# Nanobody substitutions against a Campylobacter concisus periplasmic protein

The target is a periplasmic protein from Campylobacter concisus, possibly a single domain of it: MKKVLLFLAVIALNVSAVTSEEVEKSWDNMVNAMAEMRPVYTMKYANELRNQCLKGENCLACEKFIKIPIAAAGLAKFSDSKLGTKLLGMVESYANKIYDHGCHKIGCKAICDLAK

The starting nanobody, numbered sequentially like the target, is: QVQLQESGGGLVQTGGSLRLSCKASGRTSNIRSMAWSRQAPGKQREFVASIGIESGRTYYSGSVKGRFTVSRDNAKETVYLQMNDLKPEDSAVYYCAARSVYRRGGTPYPYVYWGRGTQVTVSS

Folding the sequences together gives this model.
């Protein structure tokens, strides 16, 4: 009886967890929104990646979030210079929180390695 | 991988009209949107208009809205900019841009191709 209840509780927690497939979809949606010049949707999907890291305890989401500036680099000098600045500012403003959560709370190796 | 060629620029009087064309060639299947930007001497390049490939959705800067119309002929992979009620402040080199997606290691990234530009001069 107790083992069955614990097993069901673990299954329920894992079902609610953010999956790598969901993270990849958010990244894909963000890139497509960038390419279609949809800044509101671009920011929506960037915010999804941030939340997937900080709330979903998913290391891939944390890694994708810190890579947003790489994707934004292709937007230079168009109407997207404002969007690129917004994306860089978002990543910079959350950098310490992403590091503390990703490395210290959930143990993401790639995030811990950012400190050298 | 994508080449863009603008055409249709020239000299026109205030109040006149011009139609610019941008033909895309090469690996055009990855293009998601096409856009027009312009740059006057001593000024920063500024956005003019864009059209999404899948959505057909258009966007215009406030300075050209109501006077310019962007459109696309998908069969020829050509984008047009119809410029009406032209003003001297519309004088610039007009650039076509193609916004595309490429994949590296299965992960998509955006990339922008630029044309060489076409001069538009609006006389008083």
């Amino acid at each position: 009886m107790k083992k069955v209840l614990l097993f069901l509780a673990v299954i329920a927690l894992n079902v609610s967890a953010v999956t790598s497939e969901e993270v990849e979809k958010s990244w894909d949606n963000m890139v497509n929104a960038m390419a279609e010049m949809r800044p509101v949707y671009t920011m929506k999907y960037a915010n999804e990646l941030r939340n997937q890291c900080l709330k979903g305890e998913n290391c891939l989401a944390c890694e994708k979030f810190i890579k947003i500036p790489i994707a934004a680099a292709g937007l230079a000098k168009f109407s997207d210079s404002k969007l690129g600045t917004k994306l860089l500012g978002m990543v910079e403003s959350y950098a310490n929180k992403i590091y503390d959560h990703g490395c210290h709370k959930i143990g993401c190796k790639a995030i811990c390695d950012l400190a050298k | 991988q994508v080449q863009l060629q603008e055409s249709g620029g020239g000299l026109v009087q205030t109040g006149g009209s011009l139609r610019l064309s941008c033909k895309a060639s090469g690996r055009t299947s990855n293009i998601r949107s096409m856009a027009w930007s312009r740059q006057a001497p001593g000024k920063q390049r500024e956005f003019v208009a864009s059209i999404g490939i899948e959505s057909g959705r258009t966007y215009y800067s406030g300075s050209v809205k109501g006077r310019f119309t962007v459109s696309r002929d998908n069969a020829k992979e050509t984008v047009y900019l119809q410029m009406n009620d032209l003003k001297p402040e519309d004088s610039a080199v007009y650039y076509c841009a193609a916004r595309s997606v490429y994949r590296r290691g299965g992960t998509p990234y955006p990339y922008v191709y630029w044309g060489r530009g076409t001069q538009v001069t609006v006389s008083s």

All structures and statements about binding here come from computation, not from experiment.

## A35Q

Predicted affinity is higher with A35Q in CDR1. The binder's alanine rests against the target's Phe78, whereas glutamine reaches Met37, so the longer side chain may fit that flexible methionine more closely. This mutant becomes the running best.

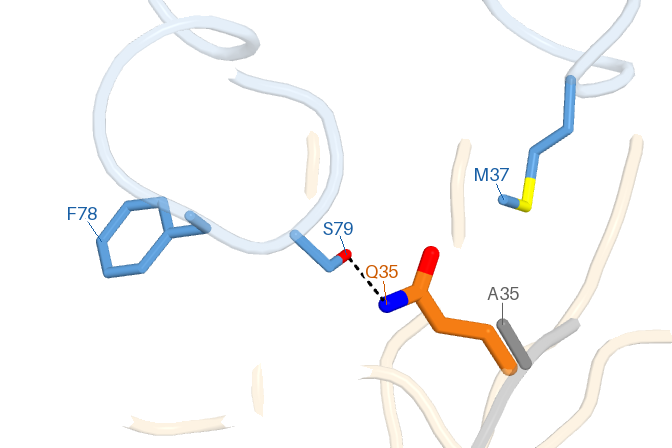
A35Q near target Met37, Phe78 and Ser79, with the old side chain gray, the new one orange and target residues blue. Dashes in these pictures mark polar contacts in a single prediction; the text follows the consensus of the predictions, so the two can differ.

## R57Y

R57Y, in CDR2, is expected to reduce affinity sharply. Arg57 sits near the target's Arg38, so removing a positive charge looks reasonable, yet the tyrosine mutant cannot be placed reliably on the target. The contacts do not explain why, and arginine stays.

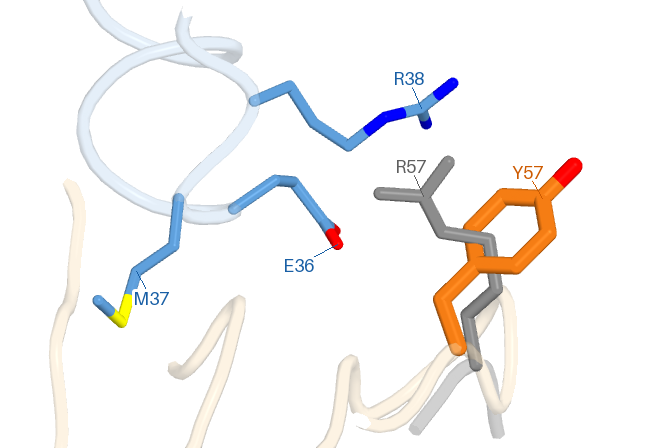
R57Y near target Glu36, Met37 and Arg38.

## R99V

With R99V in CDR3, predicted affinity is about the same. Arginine hydrogen-bonds to the target's Met34 backbone, lies against Ala35 and Met37, and forms a salt bridge with Asp80. Valine offers only nonpolar contact with target Ala35 and Phe78. New hydrogen bonds from binder Arg32 to target Asn32, and from binder Ser55 to target Glu36, may compensate. The running best keeps Arg99.

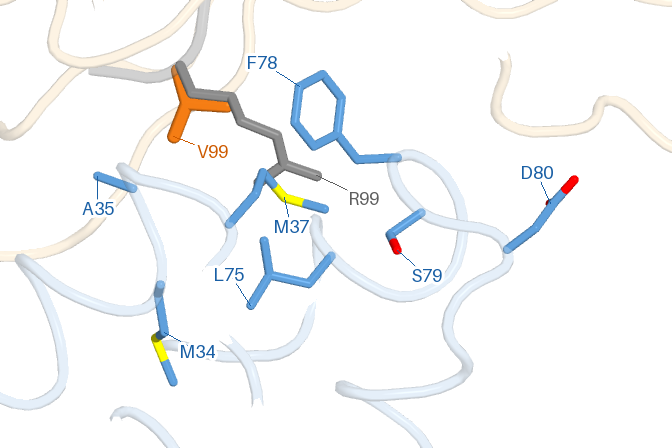
R99V with target Met34, Ala35, Met37, Phe78 and Asp80.

## P110F

The modelled interaction gets much weaker with P110F in CDR3. Proline nestles against the target's Val31, Met34 and Ala71, while the phenylalanine mutant has no dependable bound arrangement. This hydrophobic patch may suit a compact ring that also restrains the loop, and proline is retained.

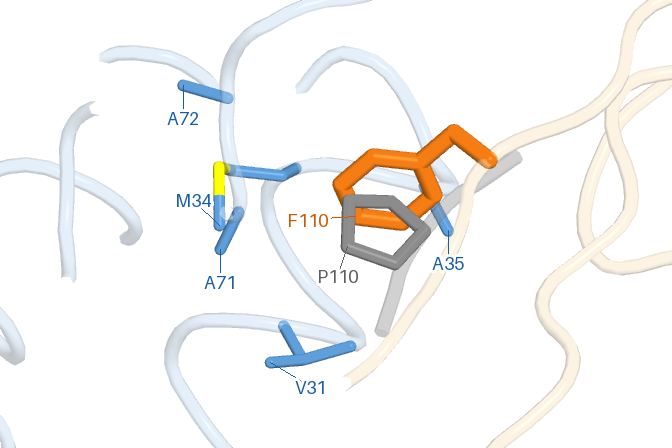
P110F near target Val31, Met34 and Ala71.

## Y59D

Y59D, in CDR2, leaves predicted affinity essentially unchanged. Tyrosine only grazes the target's Met37, and aspartate makes no lasting contact, which suggests a peripheral position. Binder Thr107 also loses its hydrogen bond to target Lys64, at no evident net cost. The substitution is not kept.

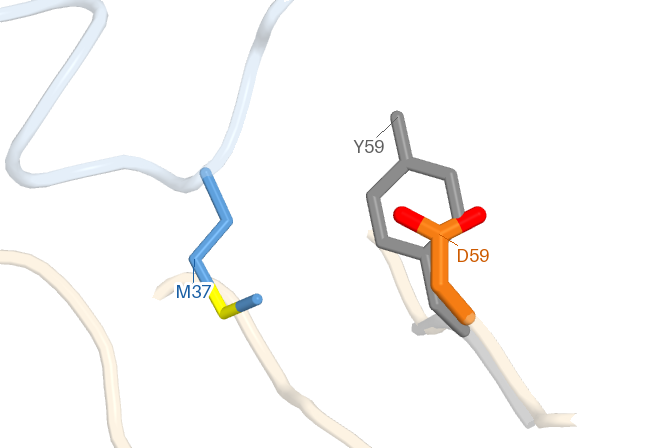
Y59D beside target Met37.

## Y111P

Y111P, in CDR3, is expected to reduce affinity greatly. Tyr111 has no persistent target contact, but the proline mutant lacks a reliable binding mode. Proline restricts the backbone and removes its amide hydrogen, so it may distort the loop that presents the neighbouring Pro110. Tyrosine remains.

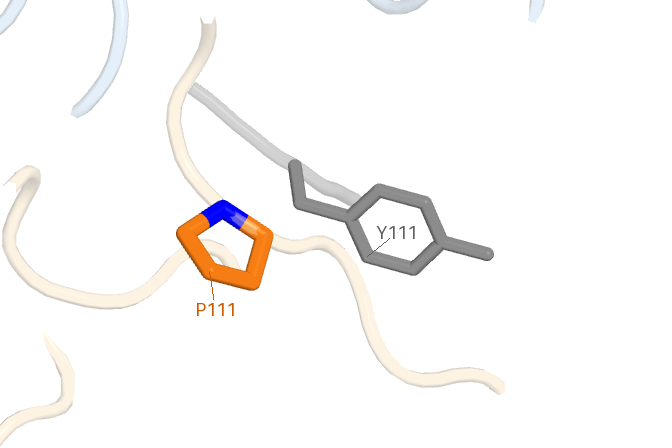
Y111P, with no target residue close enough to be drawn.

## P108K

The modelled interaction gets stronger with P108K in CDR3. Lysine preserves the backbone hydrogen bond to the target's Trp27 and the contact with Asp28, trades packing on Trp27 for Val31, and adds a hydrogen bond to Asn32. Binder Arg103 also gains a salt bridge with target Asp28.

A long chain with a charged tip plausibly suits this mixed nonpolar and acidic surface. Predicted affinity rises even though binder Gln35, Val101 and Tyr109 lose their packing on target Met37, Val31 and Trp27, respectively. The running best now carries A35Q and P108K.

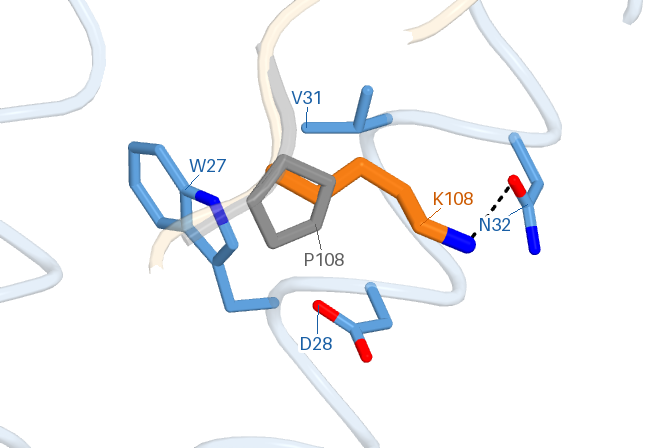
P108K with target Trp27, Asp28, Val31 and Asn32.

## P110F alongside Lys108

On this background, P110F gives lower predicted affinity. Phenylalanine now finds a place against the target's Met34, Ala35 and Leu75, but gives up proline's contacts with Val31 and Ala71. Extra hydrophobic bulk apparently cannot replace the original fit, so proline stays.

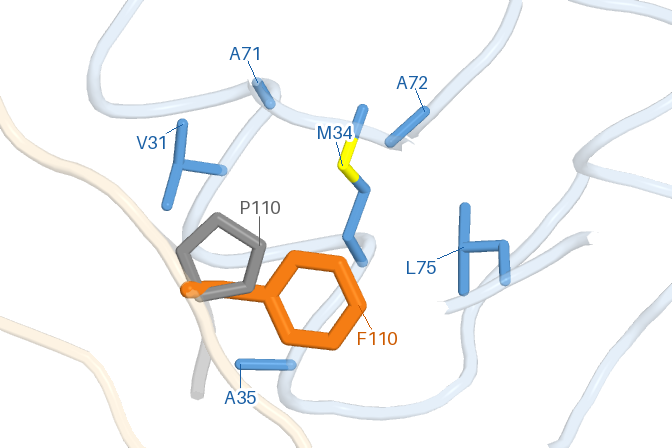
P110F with target Val31, Met34, Ala35, Ala71 and Leu75.

## K108Y

Predicted affinity is far lower for K108Y. Tyrosine lies against the target's Asp28, Val31 and Asn32, and its backbone bonds to Trp27 and Asp28, but lysine's hydrogen bond to Asn32 and its positive charge are gone. Binder Glu54 also approaches the like-charged target Glu36. These changes may outweigh new hydrogen bonds elsewhere, and Lys108 is retained.

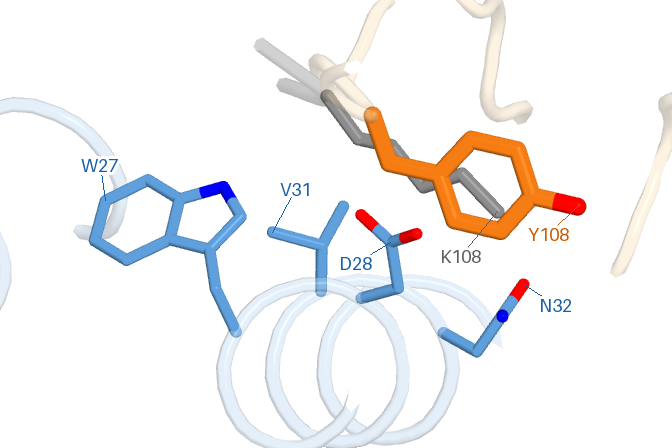
K108Y with target Trp27, Asp28, Val31 and Asn32.

## V101G

V101G, in CDR3, makes the modelled interaction much weaker. Valine lightly brushes the target's Val31, Asn32 and Ala35, and glycine only Ala35. Binder Arg32 even gains a salt bridge with target Glu36, so contacts alone account poorly for the drop. Glycine may leave the loop too flexible, and valine stays.

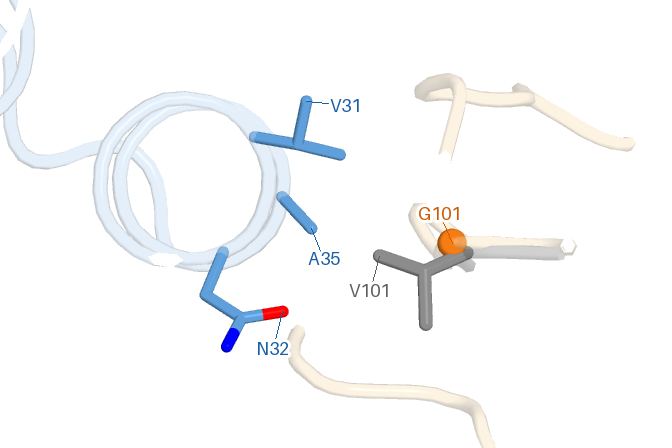
V101G near target Val31, Asn32 and Ala35.

## R32E

R32E, in CDR1, is expected to reduce affinity substantially. Arginine lies along the target's Ala35 and Glu36. Glutamate still touches Ala35 but puts a negative charge beside Glu36, making repulsion a likely contributor. The running best is unchanged.

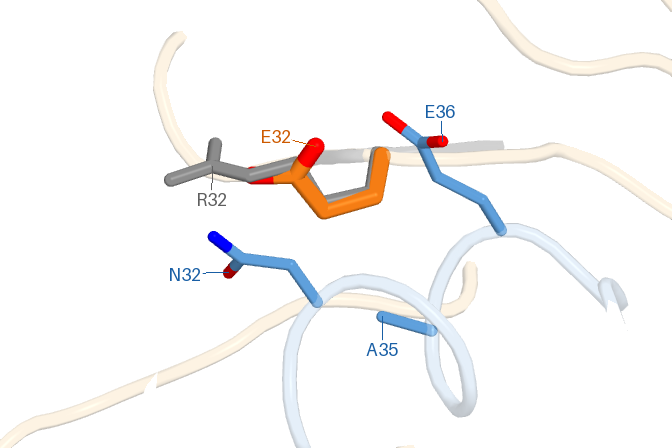
R32E near target Asn32, Ala35 and Glu36.

## P110D

Predicted affinity is lower with P110D. Aspartate touches the target's Ala35 and loses proline's contacts with Val31 and Ala71. As with phenylalanine, losing the compact, rigid ring probably matters, and a carboxylate is also a poor partner for a nonpolar patch. Proline is kept.

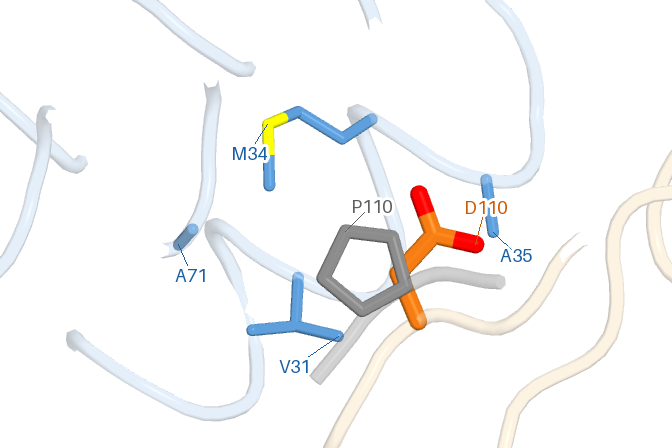
P110D with target Val31, Met34, Ala35 and Ala71.

## Y109E

The modelled interaction weakens greatly with Y109E in CDR3. Tyrosine skims the target's Trp27, Val31 and Ile70, whereas glutamate skims only Val31, and binder Glu54 draws near target Glu36. Even loose aromatic cover may suit this hydrophobic surface better than a charge, so tyrosine stays.

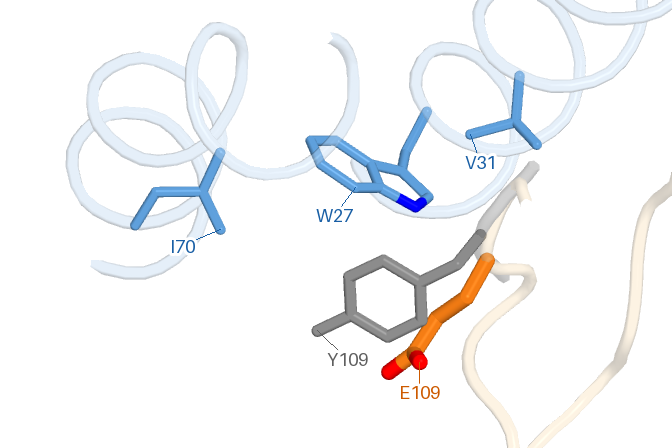
Y109E near target Trp27, Val31 and Ile70.

## T107Y

For T107Y in CDR3, predicted affinity is much lower. Threonine sits against the target's Trp27 and hydrogen-bonds to Lys64, while the tyrosine mutant yields no trustworthy complex. There may be room here only for a small side chain, and threonine is retained.

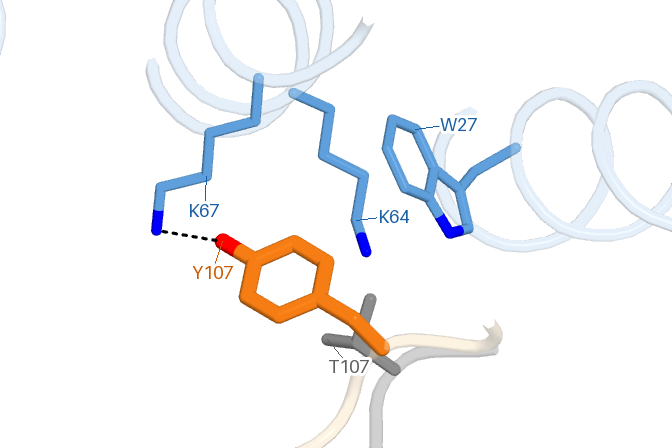
T107Y near target Trp27, Lys64 and Lys67.

## R103M

R103M, in CDR3, is expected to leave affinity about where it is. Methionine loses arginine's salt bridge with the target's Asp28 and makes no stable contact of its own. Meanwhile, binder Tyr109 settles against target Trp27 and Ala71, and binder Val112 against target Leu75. Either this compensates or the salt bridge contributes little. The running best keeps arginine.

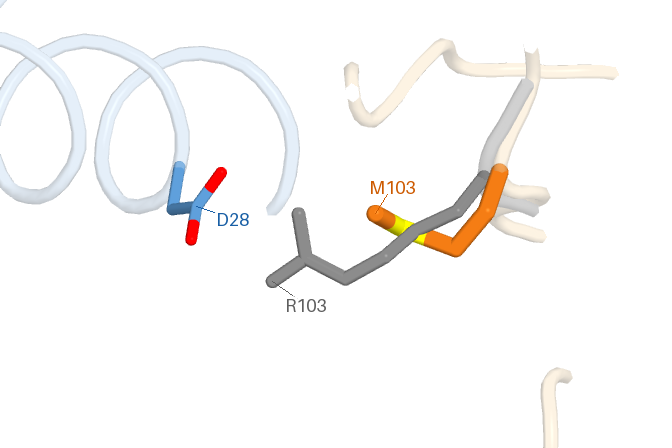
R103M beside target Asp28.

## S33W

S33W, in CDR1, lowers predicted affinity steeply. Serine hydrogen-bonds to the backbone of the target's Ala35 and touches Glu36. Tryptophan keeps only the Glu36 contact, which binder Arg32 now loses. Added packing in CDR3 apparently cannot offset the missing hydrogen bond and the ring's bulk. The mutant is set aside.

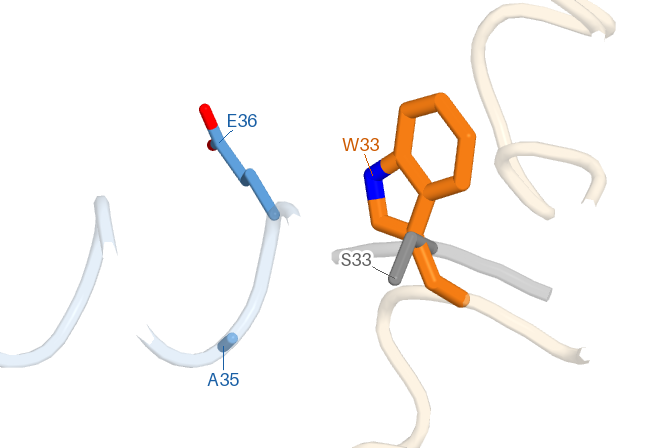
S33W with target Ala35 and Glu36.

## R32Y

The modelled interaction is far weaker with R32Y. Arginine rests on the target's Ala35 and Glu36, whereas the tyrosine mutant has no convincing placement. Tyrosine is uncharged, so repulsion is not the whole story at this position: arginine's flexible reach and positive tip may both count. Arginine stays.

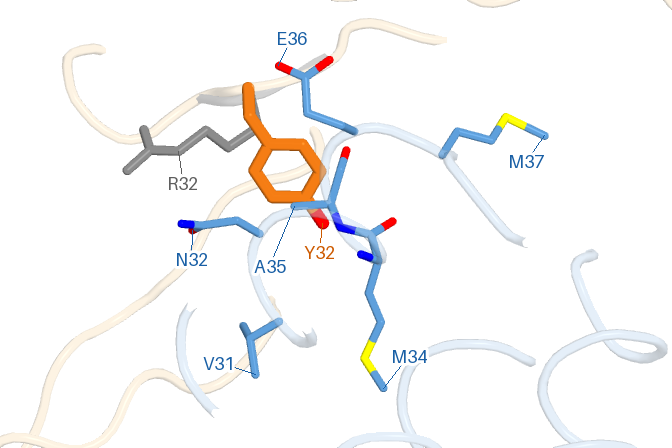
R32Y laid onto the earlier design's pose, near target Asn32, Ala35 and Glu36.

## S33T

S33T is expected to enhance affinity. Threonine retains the hydrogen bond to the target's Ala35 backbone and lies against Met37 instead of Glu36, while binder Pro110 regains contact with target Met34. Unlike tryptophan, it keeps the hydroxyl and adds only a methyl group, which probably tightens the fit. S33T joins A35Q and P108K in the running best.

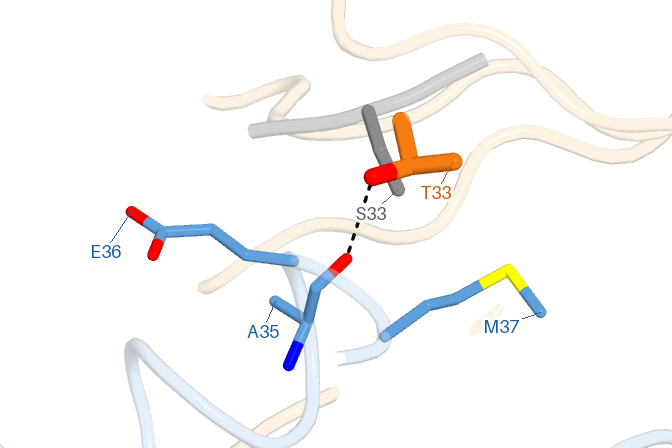
S33T with target Ala35, Glu36 and Met37.

## R32N

Predicted affinity is lower with R32N. The shorter, neutral asparagine still touches the target's Ala35 but no longer Glu36, and a new contact between binder Arg45 and target Phe78 does not make up the difference. Together with glutamate and tyrosine, this suggests a preference for a long, positive side chain. Arg32 is kept.

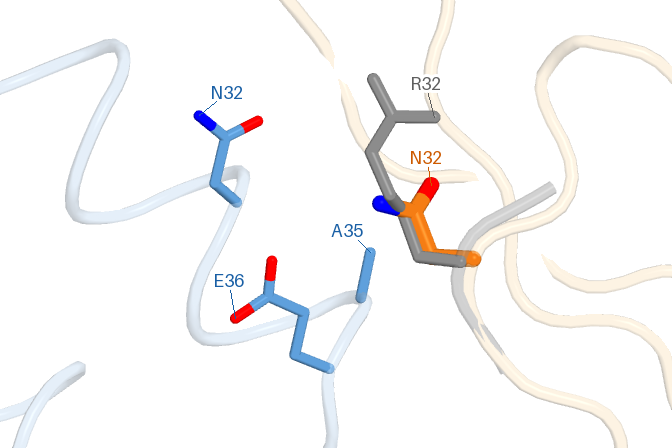
R32N near target Asn32, Ala35 and Glu36.

## The design with S33T, A35Q and P108K

The overall best has a confidently modelled interface and much higher predicted affinity than the starting nanobody: QVQLQESGGGLVQTGGSLRLSCKASGRTSNIRTMQWSRQAPGKQREFVASIGIESGRTYYSGSVKGRFTVSRDNAKETVYLQMNDLKPEDSAVYYCAARSVYRRGGTKYPYVYWGRGTQVTVSS

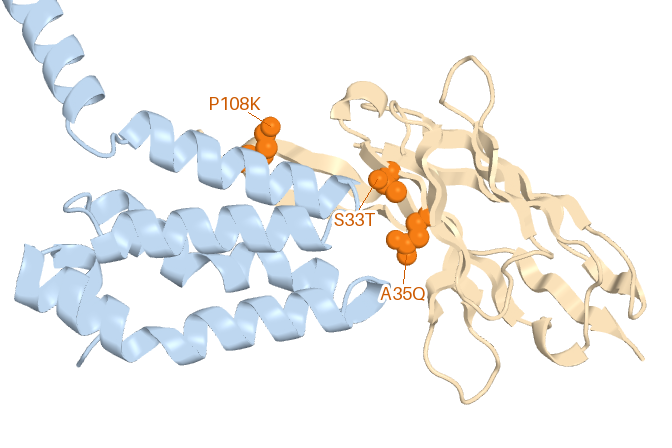
The final complex, with the target pale blue, the binder pale orange and the side chains changed by S33T, A35Q and P108K as orange spheres.

## What this target wants from a binder

Around the target's Trp27, Asp28, Val31 and Asn32, the predictions favor a CDR3 with small, polar Thr107 and long, positive Lys108. Compact Pro110 suits the hydrophobic patch of target Val31, Met34, Ala71 and Leu75. Binder Val101, Tyr109 and Tyr111 seem worth preserving even where their contacts are light or absent, possibly because they support the loop.

Along the target's Ala35, Glu36 and Met37, the predictions favor arginine at binder position 32 and a small hydroxyl-bearing residue at 33, preferably threonine. Glutamine is preferred to alanine at binder position 35, although its Met37 contact does not persist. Binder Phe47 and Ser50 against target Met37, and Trp114 against target Phe78, complete the interface but are untested. The salt bridges from binder Arg99 and Arg103 appear replaceable, and Tyr59 tolerates aspartate.

The predictions argue against aromatic substitutions at binder positions 32, 33, 57, 107, 108 and 110, and against acidic residues facing the target's Glu36 or its hydrophobic surface. They also disfavor glycine at 101 and proline at 111, both of which risk changing the shape of CDR3.